A binder for this site had to reconcile two kinds of chemistry. The target, the C-terminal domain of an Activator of Hsp90 ATPase homologue 1/2-like protein from Corynebacterium, presented a helix on which small and nonpolar side chains lay among acidic ones, beside strands bearing aromatic and polar groups. Covering such a surface with a 74-residue minibinder risked burying charges without partners. All structures and effects described here came from computational prediction, and none was confirmed by experiment.

Target sequence: MDPATITLTVQLPTTPTRAFRALTRSSQLRQWFGDVLDYDRSLLVFGAGRQLTFISDGTIGQGQVTVFRPPSVLEYSWNNETLRFDLDAEGEETSLTFTNTIHGAEAAVIADAAGPEWEEALDRLRALFIEPPTTVDSGGVE

Starting binder: MSENLTPEERKRLARPIFRRVRRRFNREIRFKLYQYGQAAAAGSPEAARLFAELQAMLKVYREIKAAYEKVQRQ

Predicted starting complex, target first:
């Protein structure tokens, strides 16, 4: 069976190092990654070869970190899927390319449902680095 | 009773409903597929039940998505 692949790119107004922290720290993941996981019970500790546990409503999923190259590449497995983040510095910003590969008989319909949800998640990730609007210009360097 | 919704009202009302359906499907389907795969590989008698549940989830989602797309094309 052929896998299905979702590829999305987002510009983050931050450095690769700060962006990479948001991908690997549970306290930040819970803010953008979505309500799919129980972040208090999941084991989301990233490092080369580290085993991961994904918990949702008592169901236990498994994964492993397969590429760990801070601040530029994170890749890990999650059940029948692979999640990969490639971060490239672009001036003062970071271009993040997200690739989700889904295996199994129903990969195409799962990817079709997942794509829009990943778009929304990446929008939330971008929002973590945007200063809230104010009525006062702080005079900072842009 | 709202018996005569305009097409614009149907589109507007259907959108958040479908987003909730898609979000729930996205959340649950990945774990169901994993459970089935493990049961099948182990030769578990649960594999047949999990396959039937997986197929039911897919069928319901496809039908709801098709209905939603039809409303959006009005």
């Amino acid at each position: 069976m052929d896998p299905a692949t979702i590829t999305l790119t987002v510009q983050l107004p931050t450095t690769p190092t700060r962006a990479f922290r948001a991908l690997t720290r549970s306290s930040q993941l819970r803010q953008w990654f979505g309500d799919v996981l129980d972040y208090d019970r999941s084991l989301l500790v990233f490092g080369a070869g580290r085993q991961l546990t994904f918990i949702s409503d008592g169901t236990i999923g498994q994964g492993q970190v397969t590429v760990f190259r801070p601040p530029s590449v994170l890749e890990y497995s999650w059940n029948n899927e692979t999640l990969r983040f490639d971060l490239d510095a672009e001036g003062e910003e970071t271009s993040l390319t997200f690739t989700n590969t889904i295996h199994g008989a129903e990969a195409a319909v799962i990817a079709d449902a997942a794509g829009p949800e990943w778009e929304e998640a990446l929008d939330r990730l971008r929002a973590l680095f945007i200063e809230p609007p104010t009525t006062v210009d702080s005079g900072g360097v842009e | 009773m709202s018996e005569n919704l305009t097409p614009e009202e149907r589109k507007r009302l259907a959108r958040p409903i479908f987003r909730r359906v898609r979000r729930r499907f996205n959340r649950e389907i990945r774990f169901k597929l994993y459970q089935y795969g493990q049961a099948a590989a182990a030769g578990s008698p649960e594999a047949a039940r999990l396959f039937a549940e997986l197929q039911a989830m897919l069928k319901v989602y496809r039908e709801i998505k098709a209905a939603y797309e039809k409303v959006q094309r009005q």

Each candidate carried one or more binder mutations and was compared with the baseline, the best design up to that point.

## Candidate 1: R23K, R27Y, L33D

On the binder's first helix, R23 formed salt bridges with target E117 and E120, R27 lay against target V36, and L33 grazed target N80, H103 and I110. Replacing all three had essentially no effect on predicted binding, and the starting design remained the baseline. K23 paired with target D35, Y27 hydrogen-bonded to target T59, and D33 accepted hydrogen bonds from the backbone of target A105 and E106. These gains may have offset the lost arginine salt bridges.

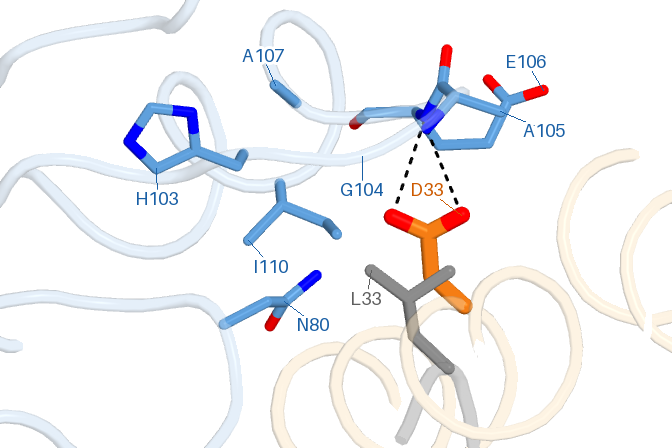
L33D beside the target's H103–A107 stretch and I110, with the old side chain gray, the new one orange and target residues blue. Throughout, dashed lines are the polar contacts of just the one model drawn; the discussion ignores those that don't recur across predictions.

## Candidate 2: I29L

Binder I29 packed against I110 on the target helix. The leucine variant was expected to bind far more weakly than the baseline. L29 still reached I110, and the small shifts elsewhere did not readily explain the loss. Moving the side chain's branch point may have spoiled a close fit.

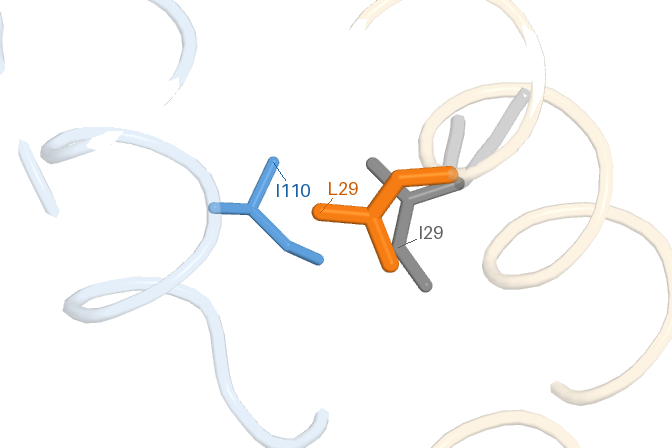
I29L beside target I110.

## Candidate 3: F31Y

Binder F31 rested on the target's strands, at F54, S56, T59 and W78. Following F31Y, the binder was predicted to hold the target much less tightly. Y31 retained only T59, and neighbouring Y34 and Q35 also lost contacts. The added hydroxyl probably lacked either room or a hydrogen-bonding partner there.

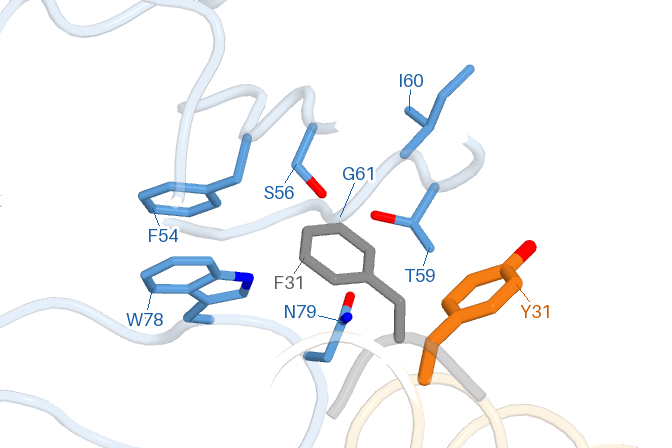
F31Y with target F54, S56, T59 and W78 among the surrounding residues.

## Candidate 4: L58V

L58, on the binder's second helix, touched target E106. Substituting valine improved predicted binding, and this candidate became the baseline. V58 met both E106 and V109 of the target, while binder L33 settled against target N80, G104 and A105. The shorter side chain may have allowed a closer approach on this side, although binder F31 lost touch with target S56 and W78.

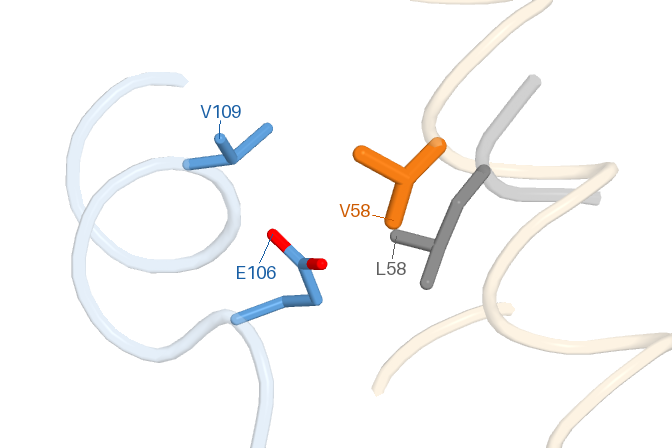
L58V beside target E106 and V109.

## Candidate 5: F25Y, F31Y, Y34L

In the new baseline, binder F25 covered target V109 and A113, F31 touched target T59, and Y34 touched target N79. With all three mutated, binding was expected to be far weaker. Y25 made no persistent contact, Y31 stayed on T59, and L34 reached T59 and N79. F31Y had already been costly alone, so the other mutations could not be judged separately.

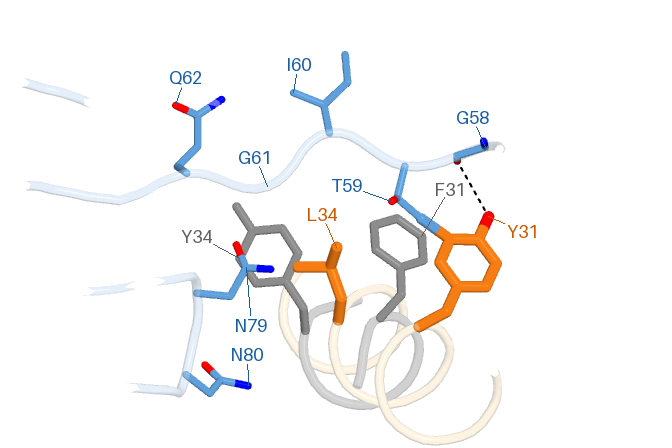
Y34L and F31Y near target T59, G61 and N79.

## Candidate 6: R19N, R30N, L33E

Binder R19 and R30 formed salt bridges with target E120 and E81, respectively, and L33 lay on the target's N80, G104 and A105. After these mutations, the binder was predicted to bind much less tightly, and it could not be placed reliably on the target. Removing two positive charges and adding a negative one plausibly worked against so acidic a site.

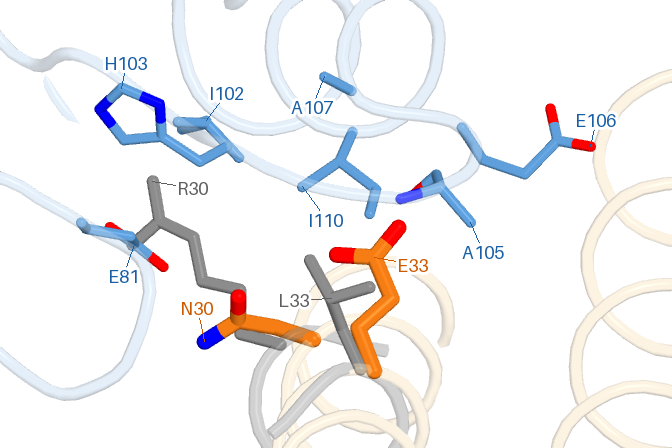
R30N and L33E, superposed on the earlier design's pose, near target E81, A105 and E106.

## Candidate 7: R22H, L33Y, R62Y

Binder R22 lay across target A113 and P116 and paired with E117. L33 contacted the target's loops, and R62 paired with target E106. The combined changes sharply reduced predicted binding and left the binding geometry uncertain. Neither histidine nor tyrosine reproduces arginine's reach and dependable charge, which may have mattered at both ends of the target helix.

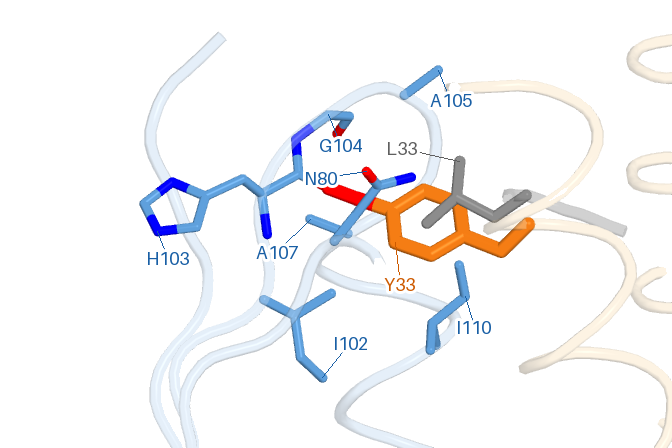
L33Y near target N80, G104 and A105.

## Candidate 8: F25V, N26F, F51W

Binder F25 covered target V109 and A113, N26 touched target A114 and E117, and F51 only brushed target A105. This variant was expected to bind far more weakly than the baseline. V25 lost steady contact, whereas F26 spread over target I110, A113, A114 and E117, and W51 rested on A105. The added aromatic contact apparently could not compensate for shrinking F25, or was itself a poor fit.

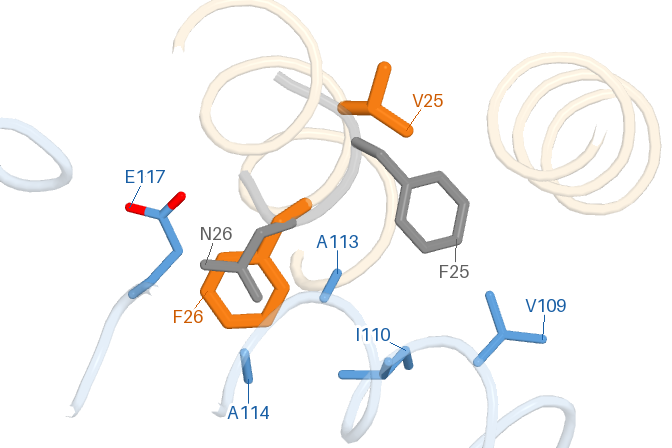
N26F and F25V facing target V109, I110, A113, A114 and E117.

## Candidate 9: R22H, F25H, L54E

Binder R22 and F25 both lay on target A113, with R22 also bridging to E117, while L54 skimmed target A105 and E106. With these substitutions, predicted binding was much looser, and no dependable arrangement emerged. Possible causes included the lost charge, a more polar ring over nonpolar surface, and a new carboxylate near E106.

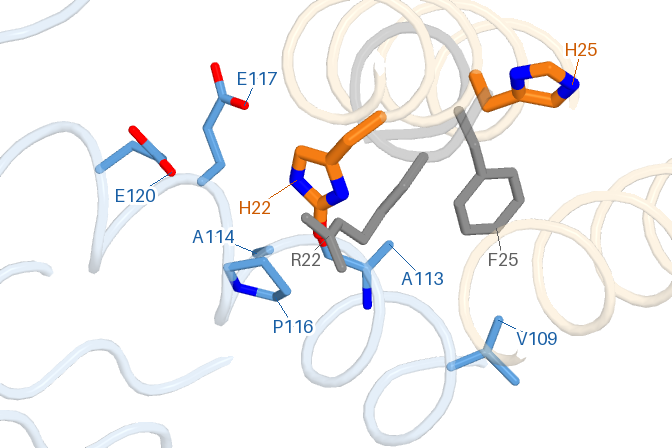
R22H and F25H near target V109, A113, P116 and E117.

## Candidate 10: L33I, Q38E, Q72M

Binder L33 touched target N80, G104 and A105, whereas Q38 and Q72 had no lasting target contact. Together the mutations reduced predicted binding. I33 kept A105 but exchanged N80 and G104 for target I110, and the other new residues stayed clear of the target. Isoleucine may have fitted the loops less well, though indirect effects of E38 or M72 remained possible.

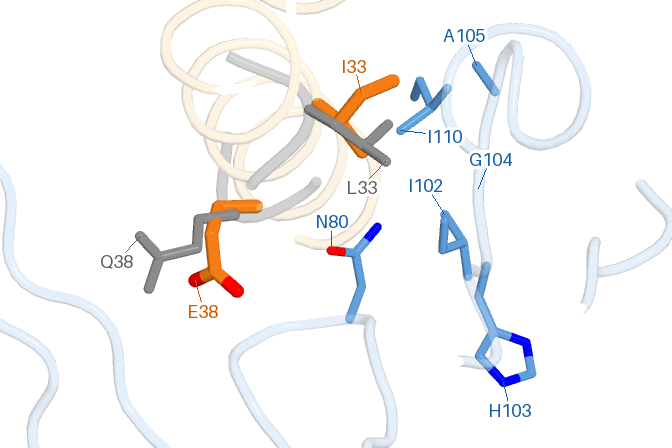
L33I and Q38E, with target N80, G104, A105 and I110.

## Candidate 11: I29V, L33M, Y61R

Binder I29 met target I110, L33 met the adjoining loops, and Y61 covered target V109 and A113. Binding was expected to be far weaker for this variant, whose position on the target was unresolved. Altering three largely nonpolar contacts at once, one of them to a charged residue, may have disrupted the central packing.

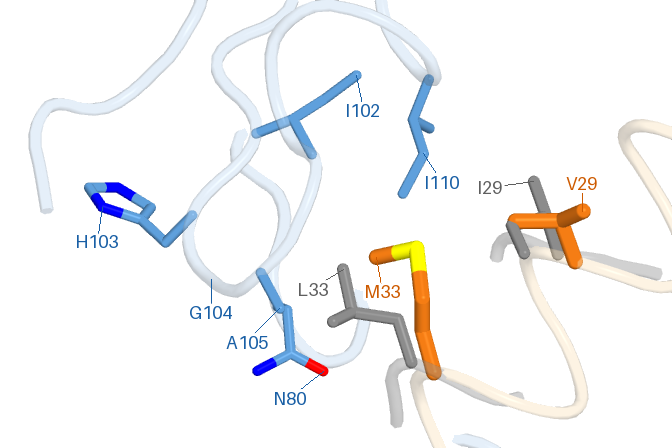
L33M and I29V, superposed on the earlier design's pose, near target G104, A105 and I110.

## Candidate 12: R62Y

This mutation changed only the binder arginine paired with target E106. Following R62Y, the binder was predicted to bind much less tightly. It also adopted a different pose, in which Y62 hydrogen-bonded to target D38 and lay against target G58. The arginine therefore seemed to help fix the binder's orientation.

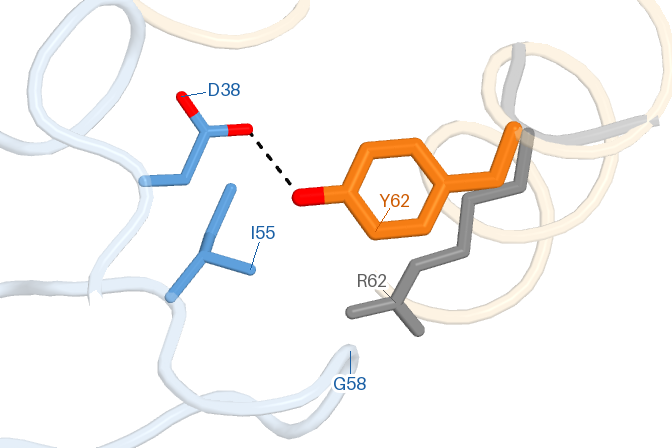
R62Y near target D38, I55 and G58, with the old binder superposed on the new pose.

## Candidate 13: R30V, L33G, Y61A

Binder R30 paired with target E81 and hydrogen-bonded to target N100, L33 lay on the target's loops, and Y61 covered target V109 and A113. Shortening all three greatly reduced predicted binding and gave no trustworthy pose. Much contact surface was removed, and glycine may also have destabilized the first helix.

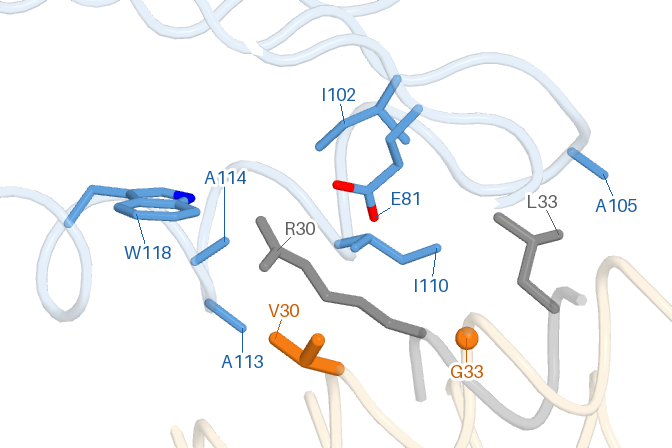
L33G and R30V near target E81, A105 and I110.

## Candidate 14: R30V

Here the binder arginine that engaged target E81 and N100 was replaced alone. Binding was expected to be weaker than the baseline's. V30 only grazed target N79 and E81, consistent with a need for length and positive charge. The loss was milder than in candidate 13, implicating L33G, Y61A or both in that larger decline.

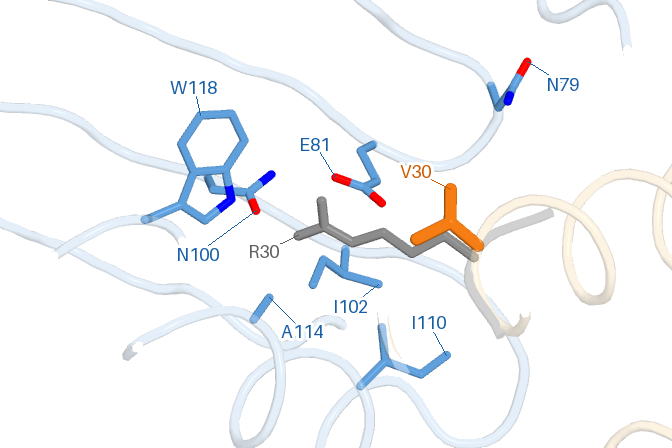
R30V near target N79, E81 and N100.

## Candidate 15: Y61L

Binder Y61 lay over target V109 and A113. With leucine in its place, the binder was predicted to hold the target far less tightly. L61 scarcely reached A113, and binder F25 lost its own contacts with V109 and A113. The tyrosine ring probably both covered this patch and supported F25 against it.

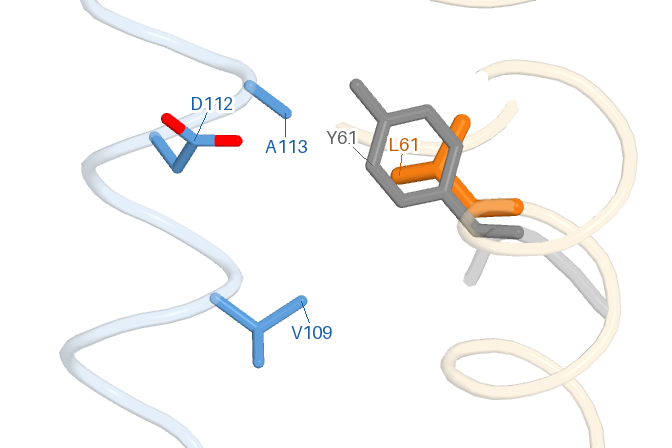
Y61L beside target V109, D112 and A113.

## Candidate 16: R19H, N26M, Q55R

Binder R19 paired with target E120, N26 touched target A114 and E117, and Q55 had marginal contact with target E106. The three mutations lowered predicted binding. H19 disengaged, M26 shifted to target A113, and R55 formed a salt bridge with E106. That new ion pair apparently did not repay the changes on the first helix.

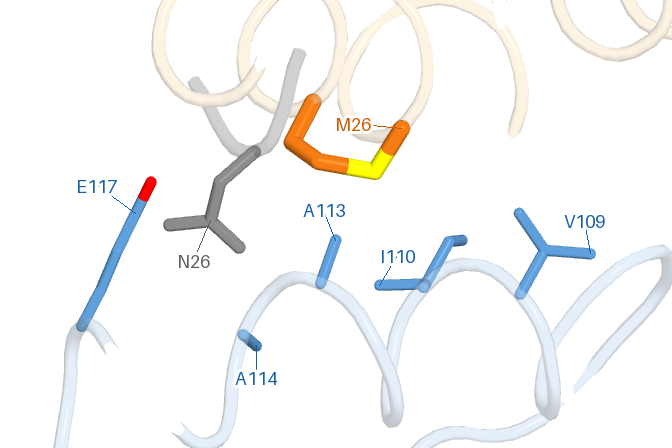
N26M facing target A113, A114 and E117.

## Candidate 17: R22K, L33I, R62N

Binder R22 and R62 paired with target E117 and E106, respectively, and L33 lay on the target's loops. This variant was expected to bind far more weakly. In an altered pose, K22 hardly touched target E120, I33 moved onto target I110, A113 and A114, and N62 had no stable partner. As in candidate 12, replacing R62 accompanied a repositioning, although its share was not isolated here.

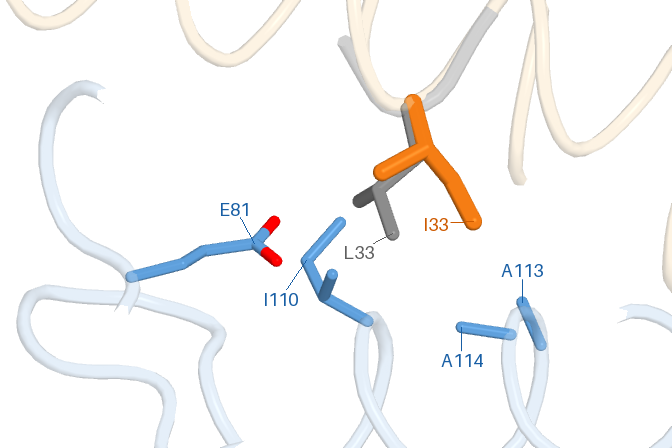
L33I near target E81, I110, A113 and A114, with the old binder superposed on the new pose.

## Candidate 18: I29T, F51M, K65G

Binder I29 packed against target I110, F51 brushed target A105, and K65 paired with target D112. After these mutations, the binder was predicted to bind less tightly. T29 kept I110 and M51 rested on A105, but G65 made no steady contact, and binder R62 lost its salt bridge to target E106. Weakened charge pairing along the second helix was one plausible cause.

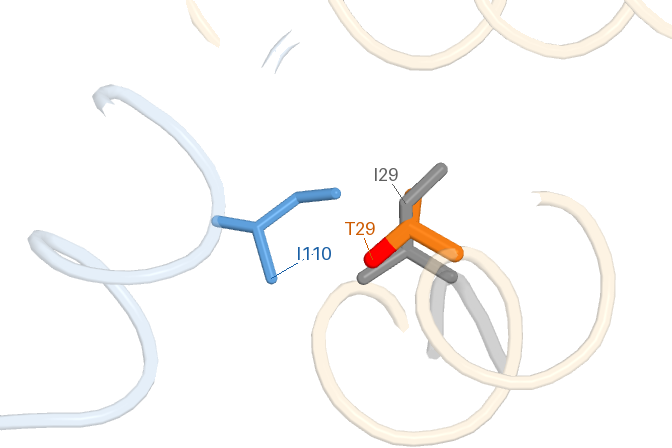
I29T beside target I110.

## Candidate 19: R20K, E28D, G37E

R20, E28 and G37, all on the binder's first helix, had no persistent target contact. Mutating them improved predicted binding, and this candidate became the baseline. K20 and D28 remained off the interface, and E37 just reached target N80, G104 and A105. Binder R27, R30 and F31 gained contacts with target V36, W78 and S56, respectively. Replacing glycine may have steadied the helix, but no single mutation could be credited.

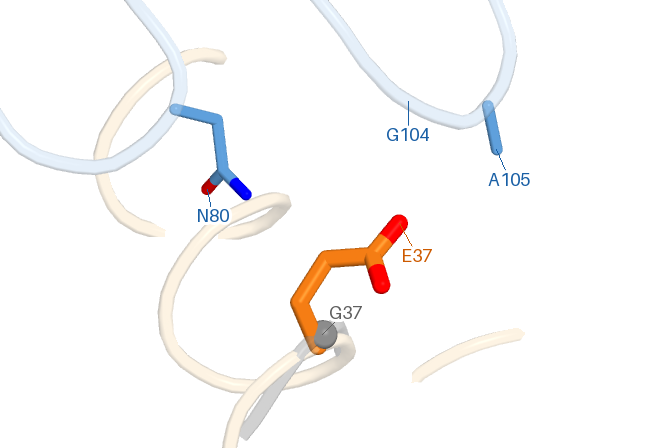
G37E near target N80, G104 and A105.

## The resulting design and the target's preferences

The best design was candidate 19, which combined L58V with R20K, E28D and G37E. It was predicted to bind far better than the starting design, through a confidently modelled interface.

Final binder: MSENLTPEERKRLARPIFRKVRRRFNRDIRFKLYQYEQAAAAGSPEAARLFAELQAMVKVYREIKAAYEKVQRQ

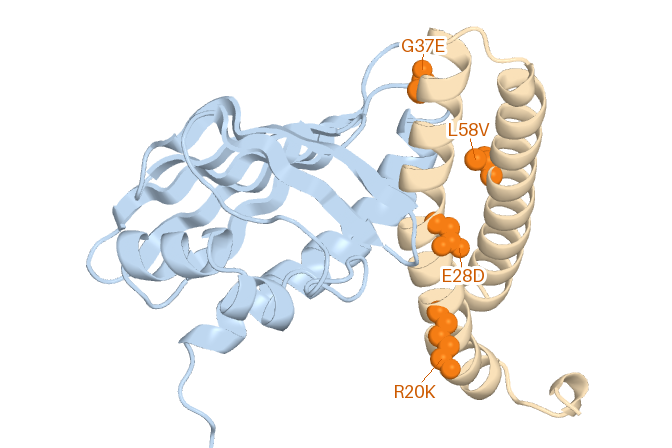
The final complex, with the target pale blue, the binder pale orange and side chains that differ from the start as orange spheres.

The predictions favored closely fitted, largely nonpolar side chains at the centre of the interface. Single mutations supported isoleucine over leucine at binder position 29 against target I110, phenylalanine over tyrosine at 31 against the strands, tyrosine over leucine at 61 against target V109 and A113, and valine over leucine at 58. Support for F25, N26 and L33 came only from combined changes, and position 33 accepted aspartate in one combination.

Around this centre, the predictions favored long, positively charged side chains facing the target's acids. The evidence was clearest for binder R62 opposite target E106 and R30 opposite target E81. Binder R19, R22 and R23 at target E117 and E120, and K65 at target D112, fitted the same pattern but were never tested alone. The changes to avoid were removing these charges, shrinking the aromatic residues over the target helix, and assuming that a similar side chain would fit the centre equally well. Predicted gains came instead from trimming position 58 and from changes outside the main contacts, with the anchoring residues left in place.